# Fitting a minibinder to a Halobacillus lipid kinase

The target was a YegS/Rv2252/BmrU family lipid kinase from Halobacillus, possibly just one domain of it. The site was largely helical, with greasy side chains lying among lysines and arginines. Such a surface poses a chemical problem: a binder must displace water from the nonpolar parts without stranding polar groups or crowding its partner. All structures and binding outcomes here were computed, and none was tested by experiment.

Target sequence: MYILIVNPAAGNGRGLKLFKQLKKTKEYHRQNIRTFFTKASEGAEALAAELSKIEAPSLKACLVLGGDGTLHEVINGWKPQGRVPICFLPAGSGNDFARGLGVKAGILPLFKAVLRNPEEHHVYLGNYRLPKGEERTFLNNIGIGFDGAVASYADRPAFRIWMRRLHLTKWIYPAALICALPSFKPFEVEVKLDGQAPVMEKVMMITMTNHPYFGGGMKLAPRSDFQHPRMSVILVRALSKQKLLTLFLSVFIGKHTALKEVVEWEADTVHIRTKHETFFQVDGQPSRSDEWLMKKASSKTTFLSNS

Starting minibinder, 65 residues: MTEDEKLIRQAALRFALAFAYAANKFGGDDDDDDDDGKVTLEEAIKVGELIGDFLIAFYKKEKKQ

A model of the two together, with the target as the first chain:
């Protein structure tokens, strides 16, 4: 048996369109697939929590048709995490997680392959905790500062509607980056790695990442890897806005950065504090906080793809 | 148009073209044939001009302050 969770709104309606294509396949009807749709009033996290309570002795996998945000919610809702393998069918606009896994197949070939003879990927995800919050999981990255401000712009309903009307949905992240750039100011962070003495830094952003890809295909952390058990930390020290734009141009074309303001660290645990509430993003979802405790997960999660 | 504004327009166009290149190269196979397939040259130029207009407007505000 398989569970299929569909976000029909993913990719500006692409999720529903793709589900209709999957439903037309012979593989959909030959397999025992239970399909569930996410709702506007009830996100994928709540749906995953409900479905995870259902004991099915032959549950082979949970398939997720949606964006990185949909997958983020399913991972955090499905308890216990890692009990069932997950197949991500990327219908969103960014799909950084699929890129990080190295999945290159289209959704229909991927769907058919997973139902027939899947390849397993055992990956380390990230964990994070906010003040007075429960431990949660992140798939791709947590970005504090400029990265969070960009995600905040990208999440604005008016901005998304306007980009959709221009038929520029692929441009949402790079356009949000440009819109956030003029007003953004560097800020101070206290960074504590592996319980060592804290270091004070003045930064444009600091990002904890599980894989190399950011915001619709940018490659900011080329040495980061799902198979590596330590947290990758990318710190962009205070620099001019012109240098920040140059950094993102270099990342778009896949070049390694040579800027001395960009530092890569590794740690088992990362504790970050800021003086004031600061924008951050988790897997593209914007929020605010002034403290973050992060680590890579101690155990791997299984994802399925085509072979 | 000032020399600074010319440089801003050049940078904006290069940014849009670099993103279009990356989006087309690293985008997966798109089985659904929808509007968000490959980024065209015309699309990239249009976005580059919009970015340039935005940055020049912001640059002019910064000069007044």
């Amino acid at each position: 048996m398989y569970i299929l969770i569909v976000n029909p709104a993913a990719g500006n309606g692409r999720g529903l369109k793709l589900f209709k294509q999957l439903k037309k396949t012979k593989e959909y009807h030959r397999q025992n697939i239970r399909t569930f749709f996410t709702k506007a009033s009830e996100g994928a996290e709540a749906l995953a929590a409900e479905l995870s309570k259902i004991e099915a002795p032959s549950l082979k996998a949970c398939l997720v048709l949606g964006g990185d945000g949909t997958l983020h919610e399913v991972i955090n809702g499905w308890k216990p995490q890692g009990r069932v393998p997950i197949c991500f069918l990327p219908a969103g606009s960014g799909n950084d997680f699929a890129r990080g896994l190295g999945v290159k197949a289209g959704i229909l070939p991927l769907f058919k392959a997973v139902l027939r003879n899947p390849e397993e990927h055992h990956v380390y995800l990230g964990n994070y905790r906010l003040p007075k919050g429960e431990e949660r999981t992140f798939l791709n990255n947590i970005g504090i500062g400029f990265d969070g401000a960009v995600a905040s712009y990208a999440d604005r309903p008016a901005f998304r509607i306007w980009m959709r009307r221009l038929h520029l949905t692929k441009w949402i992240y790079p356009a949000a980056l440009i819109c956030a750039l003029p007003s953004f100011k560097p800020f101070e962070v206290e960074v504590k790695l592996d319980g060592q003495a804290p270091v004070m830094e003045k930064v444009m952003m600091i990002t904890m990442t599980n894989h190399p890809y950011f915001g619709g295909g940018m490659k900011l952390a080329p040495r980061s890897d799902f198979q590596h058990p330590r947290m990758s930390v990318i710190l962009v020290r205070a620099l001019s806005k012109q240098k920040l734009l140059t950094l993102f141009l270099s990342v778009f074309i896949g070049k390694h950065t040579a800027l001395k303001e960009v530092v890569e660290w590794e740690a088992d645990t990362v504790h970050i504090r800021t003086k004031h509430e600061t924008f951050f993003q988790v897997d593209g979802q914007p929020s605010r906080s002034d403290e973050w405790l992060m680590k890579k997960a101690s155990s791997k999660t299984t994802f399925l793809s085509n072979s | 148009m000032t020399e600074d504004e010319k440089l801003i327009r050049q940078a904006a166009l290069r940014f849009a073209l670099a993103f279009a290149y990356a989006a087309n190269k690293f985008g997966g196979d798109d089985d659904d044939d929808d509007d968000d397939g490959k980024v065209t040259l015309e699309e990239a130029i249009k976005v580059g001009e919009l970015i340039g207009d935005f940055l020049i407007a912001f640059y002019k505000k910064e000069k007044k302050q």

The starting design could not be placed reliably on the target. Each variant was built on the best design so far, the incumbent, and compared with it. Swaps always refer to binder residues.

## 1. Ala20 to Ile

With Ala20 to Ile, in the first helix, predicted binding came out weaker than for the incumbent. Isoleucine added branched, greasy bulk, but neither design had a dependable pose, so contacts could not explain the loss. Ala20 stayed.

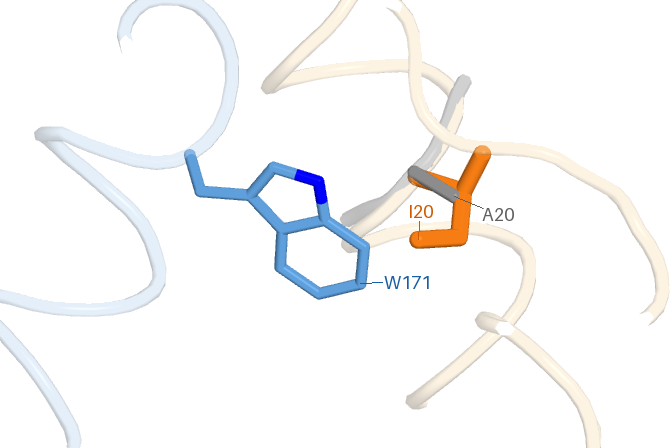
Ala20 to Ile near target Trp171, with the old binder laid onto the new pose; in close-ups the old side chain is gray, the new one orange and target residues blue. Each close-up shows one of several predicted models, with close polar atoms joined by dashes; the text follows the consensus of the predictions, so the two can differ.

## 2. Phe15 to Leu

According to the model, Phe15 to Leu decreased binding. The swap replaced a flat ring in the first helix with a smaller aliphatic group. Placement remained uncertain, leaving no trustworthy contacts to interpret, and Phe15 was retained.

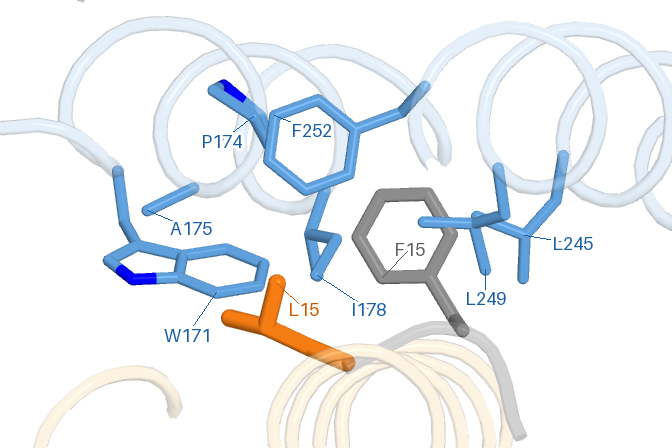
Phe15 to Leu, with target Trp171, Pro174, Ile178 and Phe252.

## 3. Phe15 to Tyr

The predicted affinity conferred by Phe15 to Tyr exceeded the incumbent's. A definite pose emerged, with Tyr15 resting against target Pro174, Ile178 and Phe252 and hydrogen-bonding to the Pro174 backbone. Tyrosine differs from phenylalanine only by a hydroxyl, which probably gave an otherwise greasy ring a directional anchor. This variant became the incumbent.

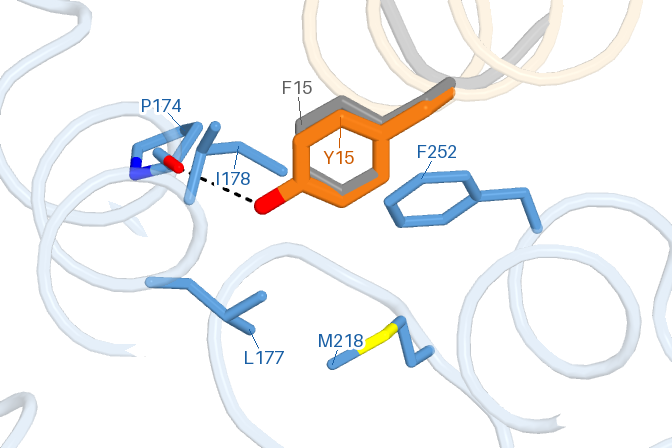
Phe15 to Tyr, with the old binder laid onto the new pose beside target Pro174, Ile178 and Phe252.

## 4. Tyr15 to Trp

The Tyr15 to Trp variant was predicted to lower affinity. The pose that had held Tyr15 against target Pro174, Ile178 and Phe252 became unreliable. Tryptophan can also donate a hydrogen bond, but its larger ring presents the donor elsewhere, and presumably could not reproduce tyrosine's fit. Tyr15 stayed.

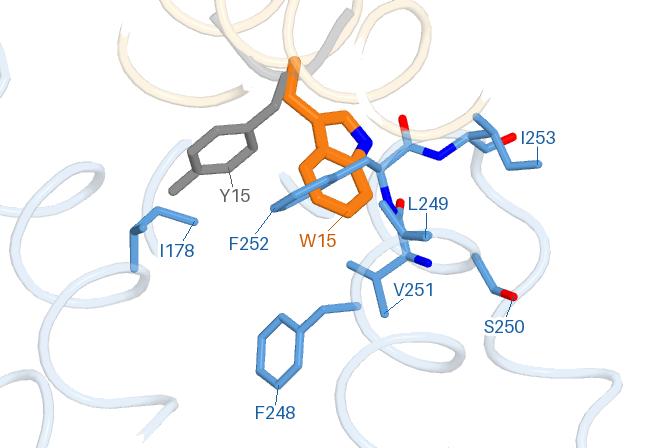
Tyr15 to Trp, laid onto the earlier pose near target Ile178, Leu249 and Phe252.

## 5. Ala12 to Lys and Val47 to Phe

For Ala12 to Lys with Val47 to Phe, the computed verdict was much weaker binding. Ala12, in the first helix, had made no consistent target contact, while Val47, in the second, had touched target Leu168 and Trp171. The variant had no dependable placement. A ring may have crowded valine's space, or lysine may have disturbed the binder's own packing; the pair could not be disentangled. Both were dropped.

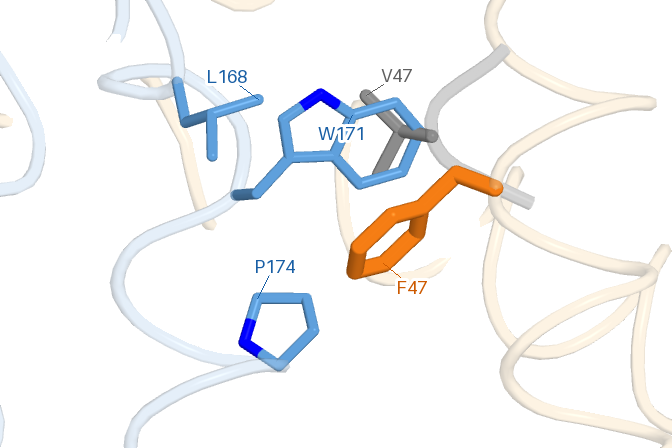
Val47 to Phe, with target Leu168, Trp171 and Pro174.

## 6. Leu55 to Tyr

With Leu55 to Tyr, predicted binding fell below the incumbent's. Leu55, in the second helix, had leaned on target Ile178, and with tyrosine the pose became uncertain. A rigid ring with a polar tip may have suited this aliphatic contact less well. Leu55 was kept.

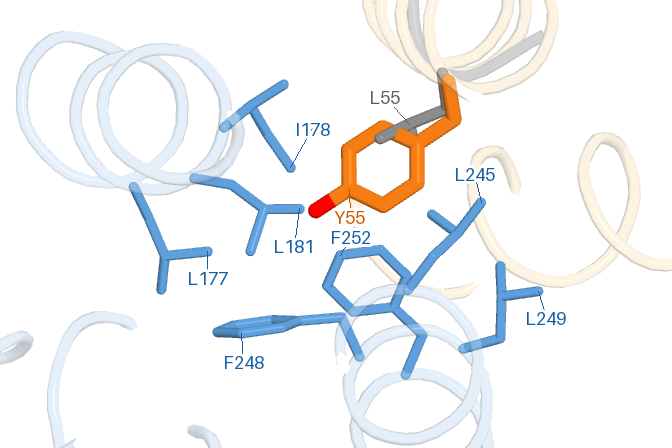
Leu55 to Tyr, laid onto the earlier pose near target Leu177, Ile178 and Leu245.

## 7. Phe19 to Tyr

In the model, Phe19 to Tyr left binding about the same. The first-helix ring kept its contacts with target Lys170, Trp171 and Pro174, reached Phe252, and gained a hydrogen bond to the Lys170 backbone. A hydroxyl must give up water to make such a bond, and here the trade may simply have broken even. Phe19 remained.

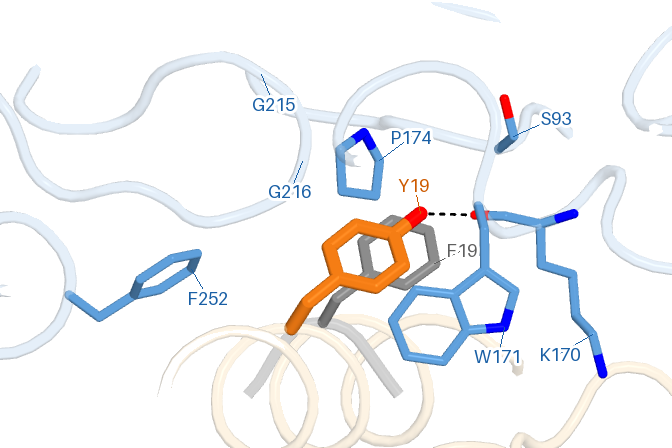
Phe19 to Tyr, with target Lys170, Trp171, Pro174 and Phe252.

## 8. Ile51 to Phe

The predicted affinity with Ile51 to Phe far exceeded the incumbent's. Ile51, in the second helix, had reached only target Ile178, whereas Phe51 spanned Trp171, Pro174, Ala175 and Ile178. The pose also shifted, bringing binder Tyr15 against target Leu177, binder Ala18 against target Phe252, and binder Leu55 against target Pro182. The broad ring apparently filled vacant nonpolar space and seated both helices better. This variant became the incumbent.

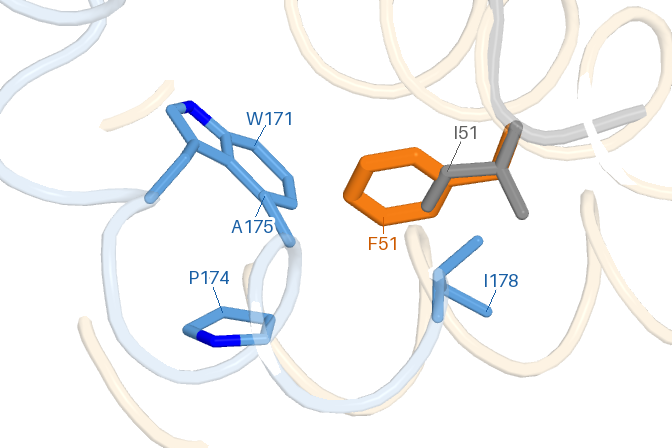
Ile51 to Phe, with the old binder laid onto the new pose beside target Trp171, Pro174, Ala175 and Ile178.

## 9. Leu55 to Ala

Leu55 to Ala was predicted to lower affinity sharply. Leucine had covered target Ile178 and Pro182, and trimming it to a methyl group left no reliable pose. Together with the earlier tyrosine swap, this suggested a need for a medium-sized nonpolar side chain. Leu55 stayed.

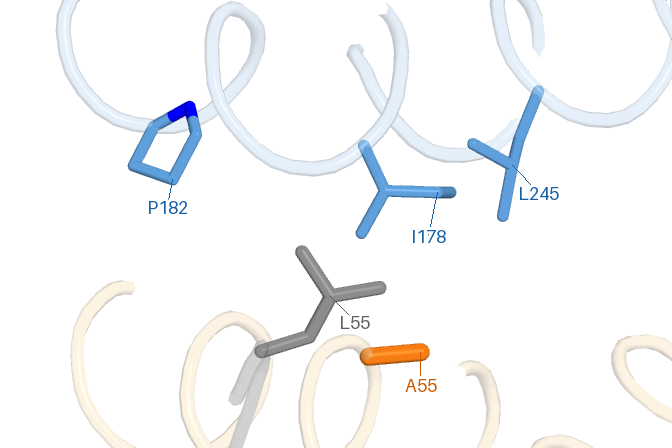
Leu55 to Ala, with target Ile178, Pro182 and Leu245.

## 10. Gly37 to Glu

For Gly37 to Glu, computed binding was essentially unchanged. This loop position only grazed target Lys170, before and after. Although the charges were complementary, no salt bridge appeared, perhaps because the glutamate remained surrounded by water. Gly37 was retained.

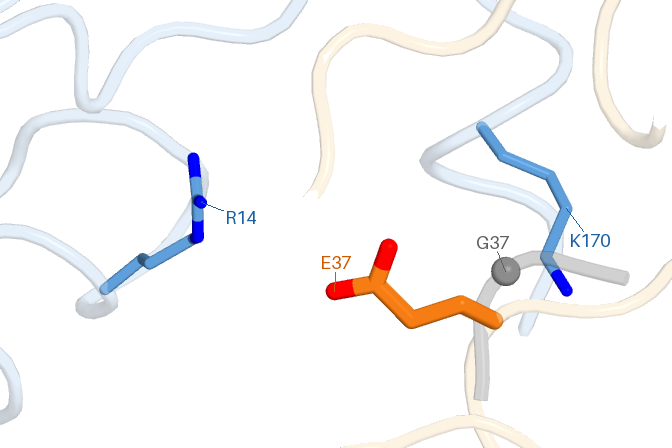
Gly37 to Glu, with target Arg14 and Lys170.

## 11. Ala22 to Ser

With Ala22 to Ser, predicted binding came out about equal to the incumbent's. Serine preserved this first-helix contact with target Phe252 and added hydrogen bonds to the backbones of Gly216 and Phe252. Binder Phe26 also came against target Arg99. The cost of dehydrating serine, or its weaker preference for helices, may have offset these gains. Ala22 stayed.

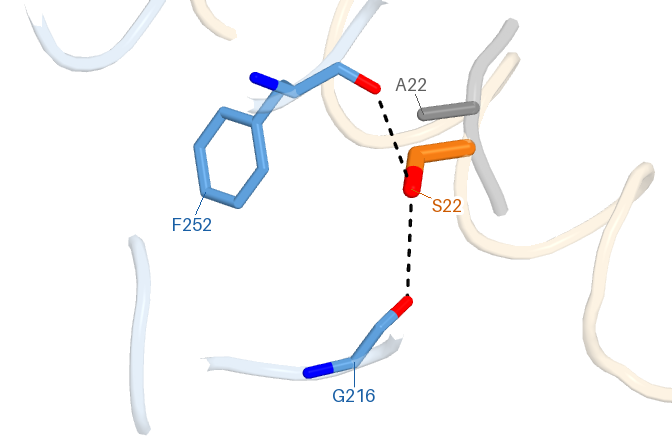
Ala22 to Ser, with target Gly216 and Phe252.

## 12. Ala18 to Lys and Phe19 to Tyr

According to the model, Ala18 to Lys with Phe19 to Tyr decreased binding. Ala18 had sat against target Phe252, which Lys18 merely brushed. Tyr19 again bonded to the target Lys170 backbone, but lost the contact Phe19 now made with Phe252.

The pose shifted: binder Ile8, Ala11 and Arg14 met target Leu245, Leu249 and Ile253, respectively, while binder Tyr15 left target Leu245. A long, charged lysine beside a greasy patch was the likelier culprit, since Tyr19 alone had been neutral, though that was before Phe51 arrived. Neither swap was kept.

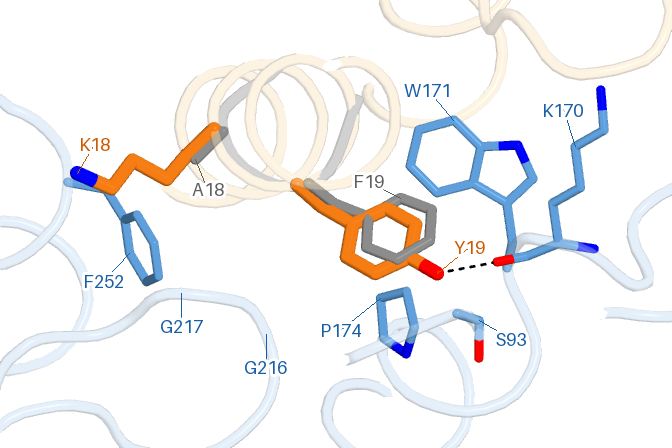
Ala18 to Lys and Phe19 to Tyr, with the old binder laid onto the new pose near target Lys170, Trp171, Pro174 and Phe252.

## 13. Tyr15 to Ile

The predicted affinity with Tyr15 to Ile trailed the incumbent's by a wide margin. Tyrosine had bridged target Pro174, Leu177, Ile178, Leu245 and Phe252 while bonding to the Pro174 backbone. With isoleucine, placement became uncertain. Given the results for phenylalanine, leucine and tryptophan, this position seemed to need both tyrosine's shape and its hydroxyl. Tyr15 remained.

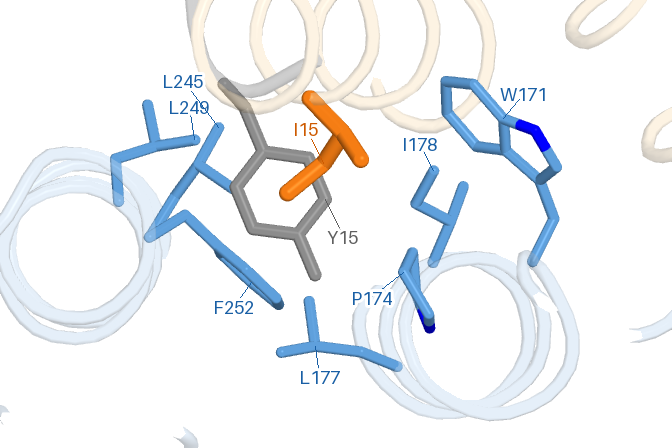
Tyr15 to Ile, with target Pro174, Leu177, Ile178, Leu245 and Phe252.

## 14. Ala11 to Leu and Arg14 to Asp

The variant combining Ala11 to Leu and Arg14 to Asp was predicted to enhance affinity. In the first helix, Ala11 had scarcely reached target Leu245, whereas Leu11 settled against Leu245 and Gln242. Binder position 14 only skimmed target Leu249 with either side chain. The added leucine surface was a plausible explanation, but the charge reversal could also have helped, and neither was tried alone. Both were carried into the new incumbent.

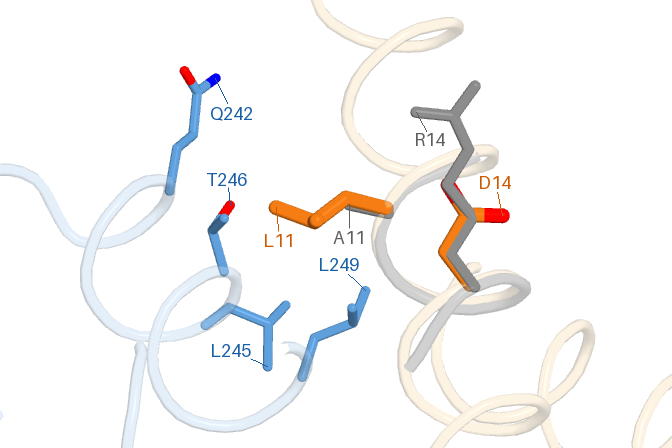
Ala11 to Leu and Arg14 to Asp, with target Gln242, Leu245 and Leu249.

## 15. Asp29 to Gln and Glu43 to Ile

For Asp29 to Gln with Glu43 to Ile, the computed verdict was far weaker binding. Asp29, in the loop, had no persistent target contact, but Glu43, in the second helix, had hydrogen-bonded to target Trp171. The variant could not be placed dependably. Isoleucine's side chain cannot accept that bond, which may explain the loss, although the loop swap could have contributed. Both were dropped.

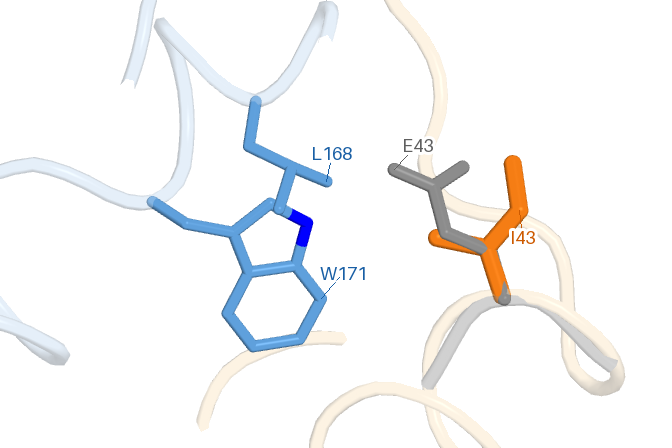
Glu43 to Ile, laid onto the earlier pose near target Leu168 and Trp171.

## The final design and what the target favored

The best design was variant 14, which carried Leu11, Asp14, Tyr15 and Phe51. Its interface was modelled with confidence, and its predicted binding was far better than the start's.

Final sequence: MTEDEKLIRQLALDYALAFAYAANKFGGDDDDDDDDGKVTLEEAIKVGELFGDFLIAFYKKEKKQ

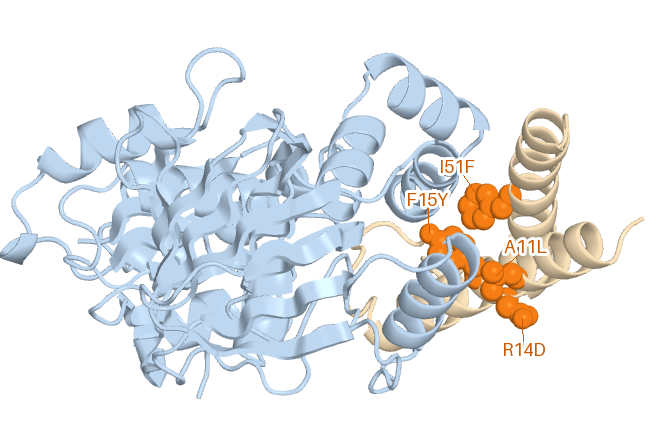
The whole final complex, with the target pale blue, the binder pale orange and side chains that differ from the start as orange spheres.

The predictions favored an aromatic core over the target helix bearing Trp171, Pro174 and Ile178. At binder position 15 they favored tyrosine, which joined that helix to target Leu245 and Phe252 and bonded to the Pro174 backbone. Position 51 did best with phenylalanine's broad ring, position 55 with leucine against target Ile178 and Pro182, and position 19 with either phenylalanine or, in the earlier design, tyrosine.

Around this core, the favored design placed Leu11 against target Leu245, small residues at 18 and 22 beside target Phe252, and Val47 and the hydrogen-bonding Glu43 at target Trp171. Evidence for 11, 18, 43 and 47 came only from paired swaps. Other modelled contacts went untested: binder Phe54 and Phe58 covered target Pro182, while the acidic loop formed salt bridges from Asp30 and Asp31 to target Arg14, and from Asp33 to target Lys17.

The predictions argued against replacing Tyr15, against shrinking Leu55 or giving it a polar ring, and, less certainly, against lysine at 18, extra bulk at 47 or losing the acceptor at 43. Added polar groups at 19, 22 and 37 brought no predicted gain, so a new hydrogen bond or a complementary charge was not, by itself, reason to keep a swap.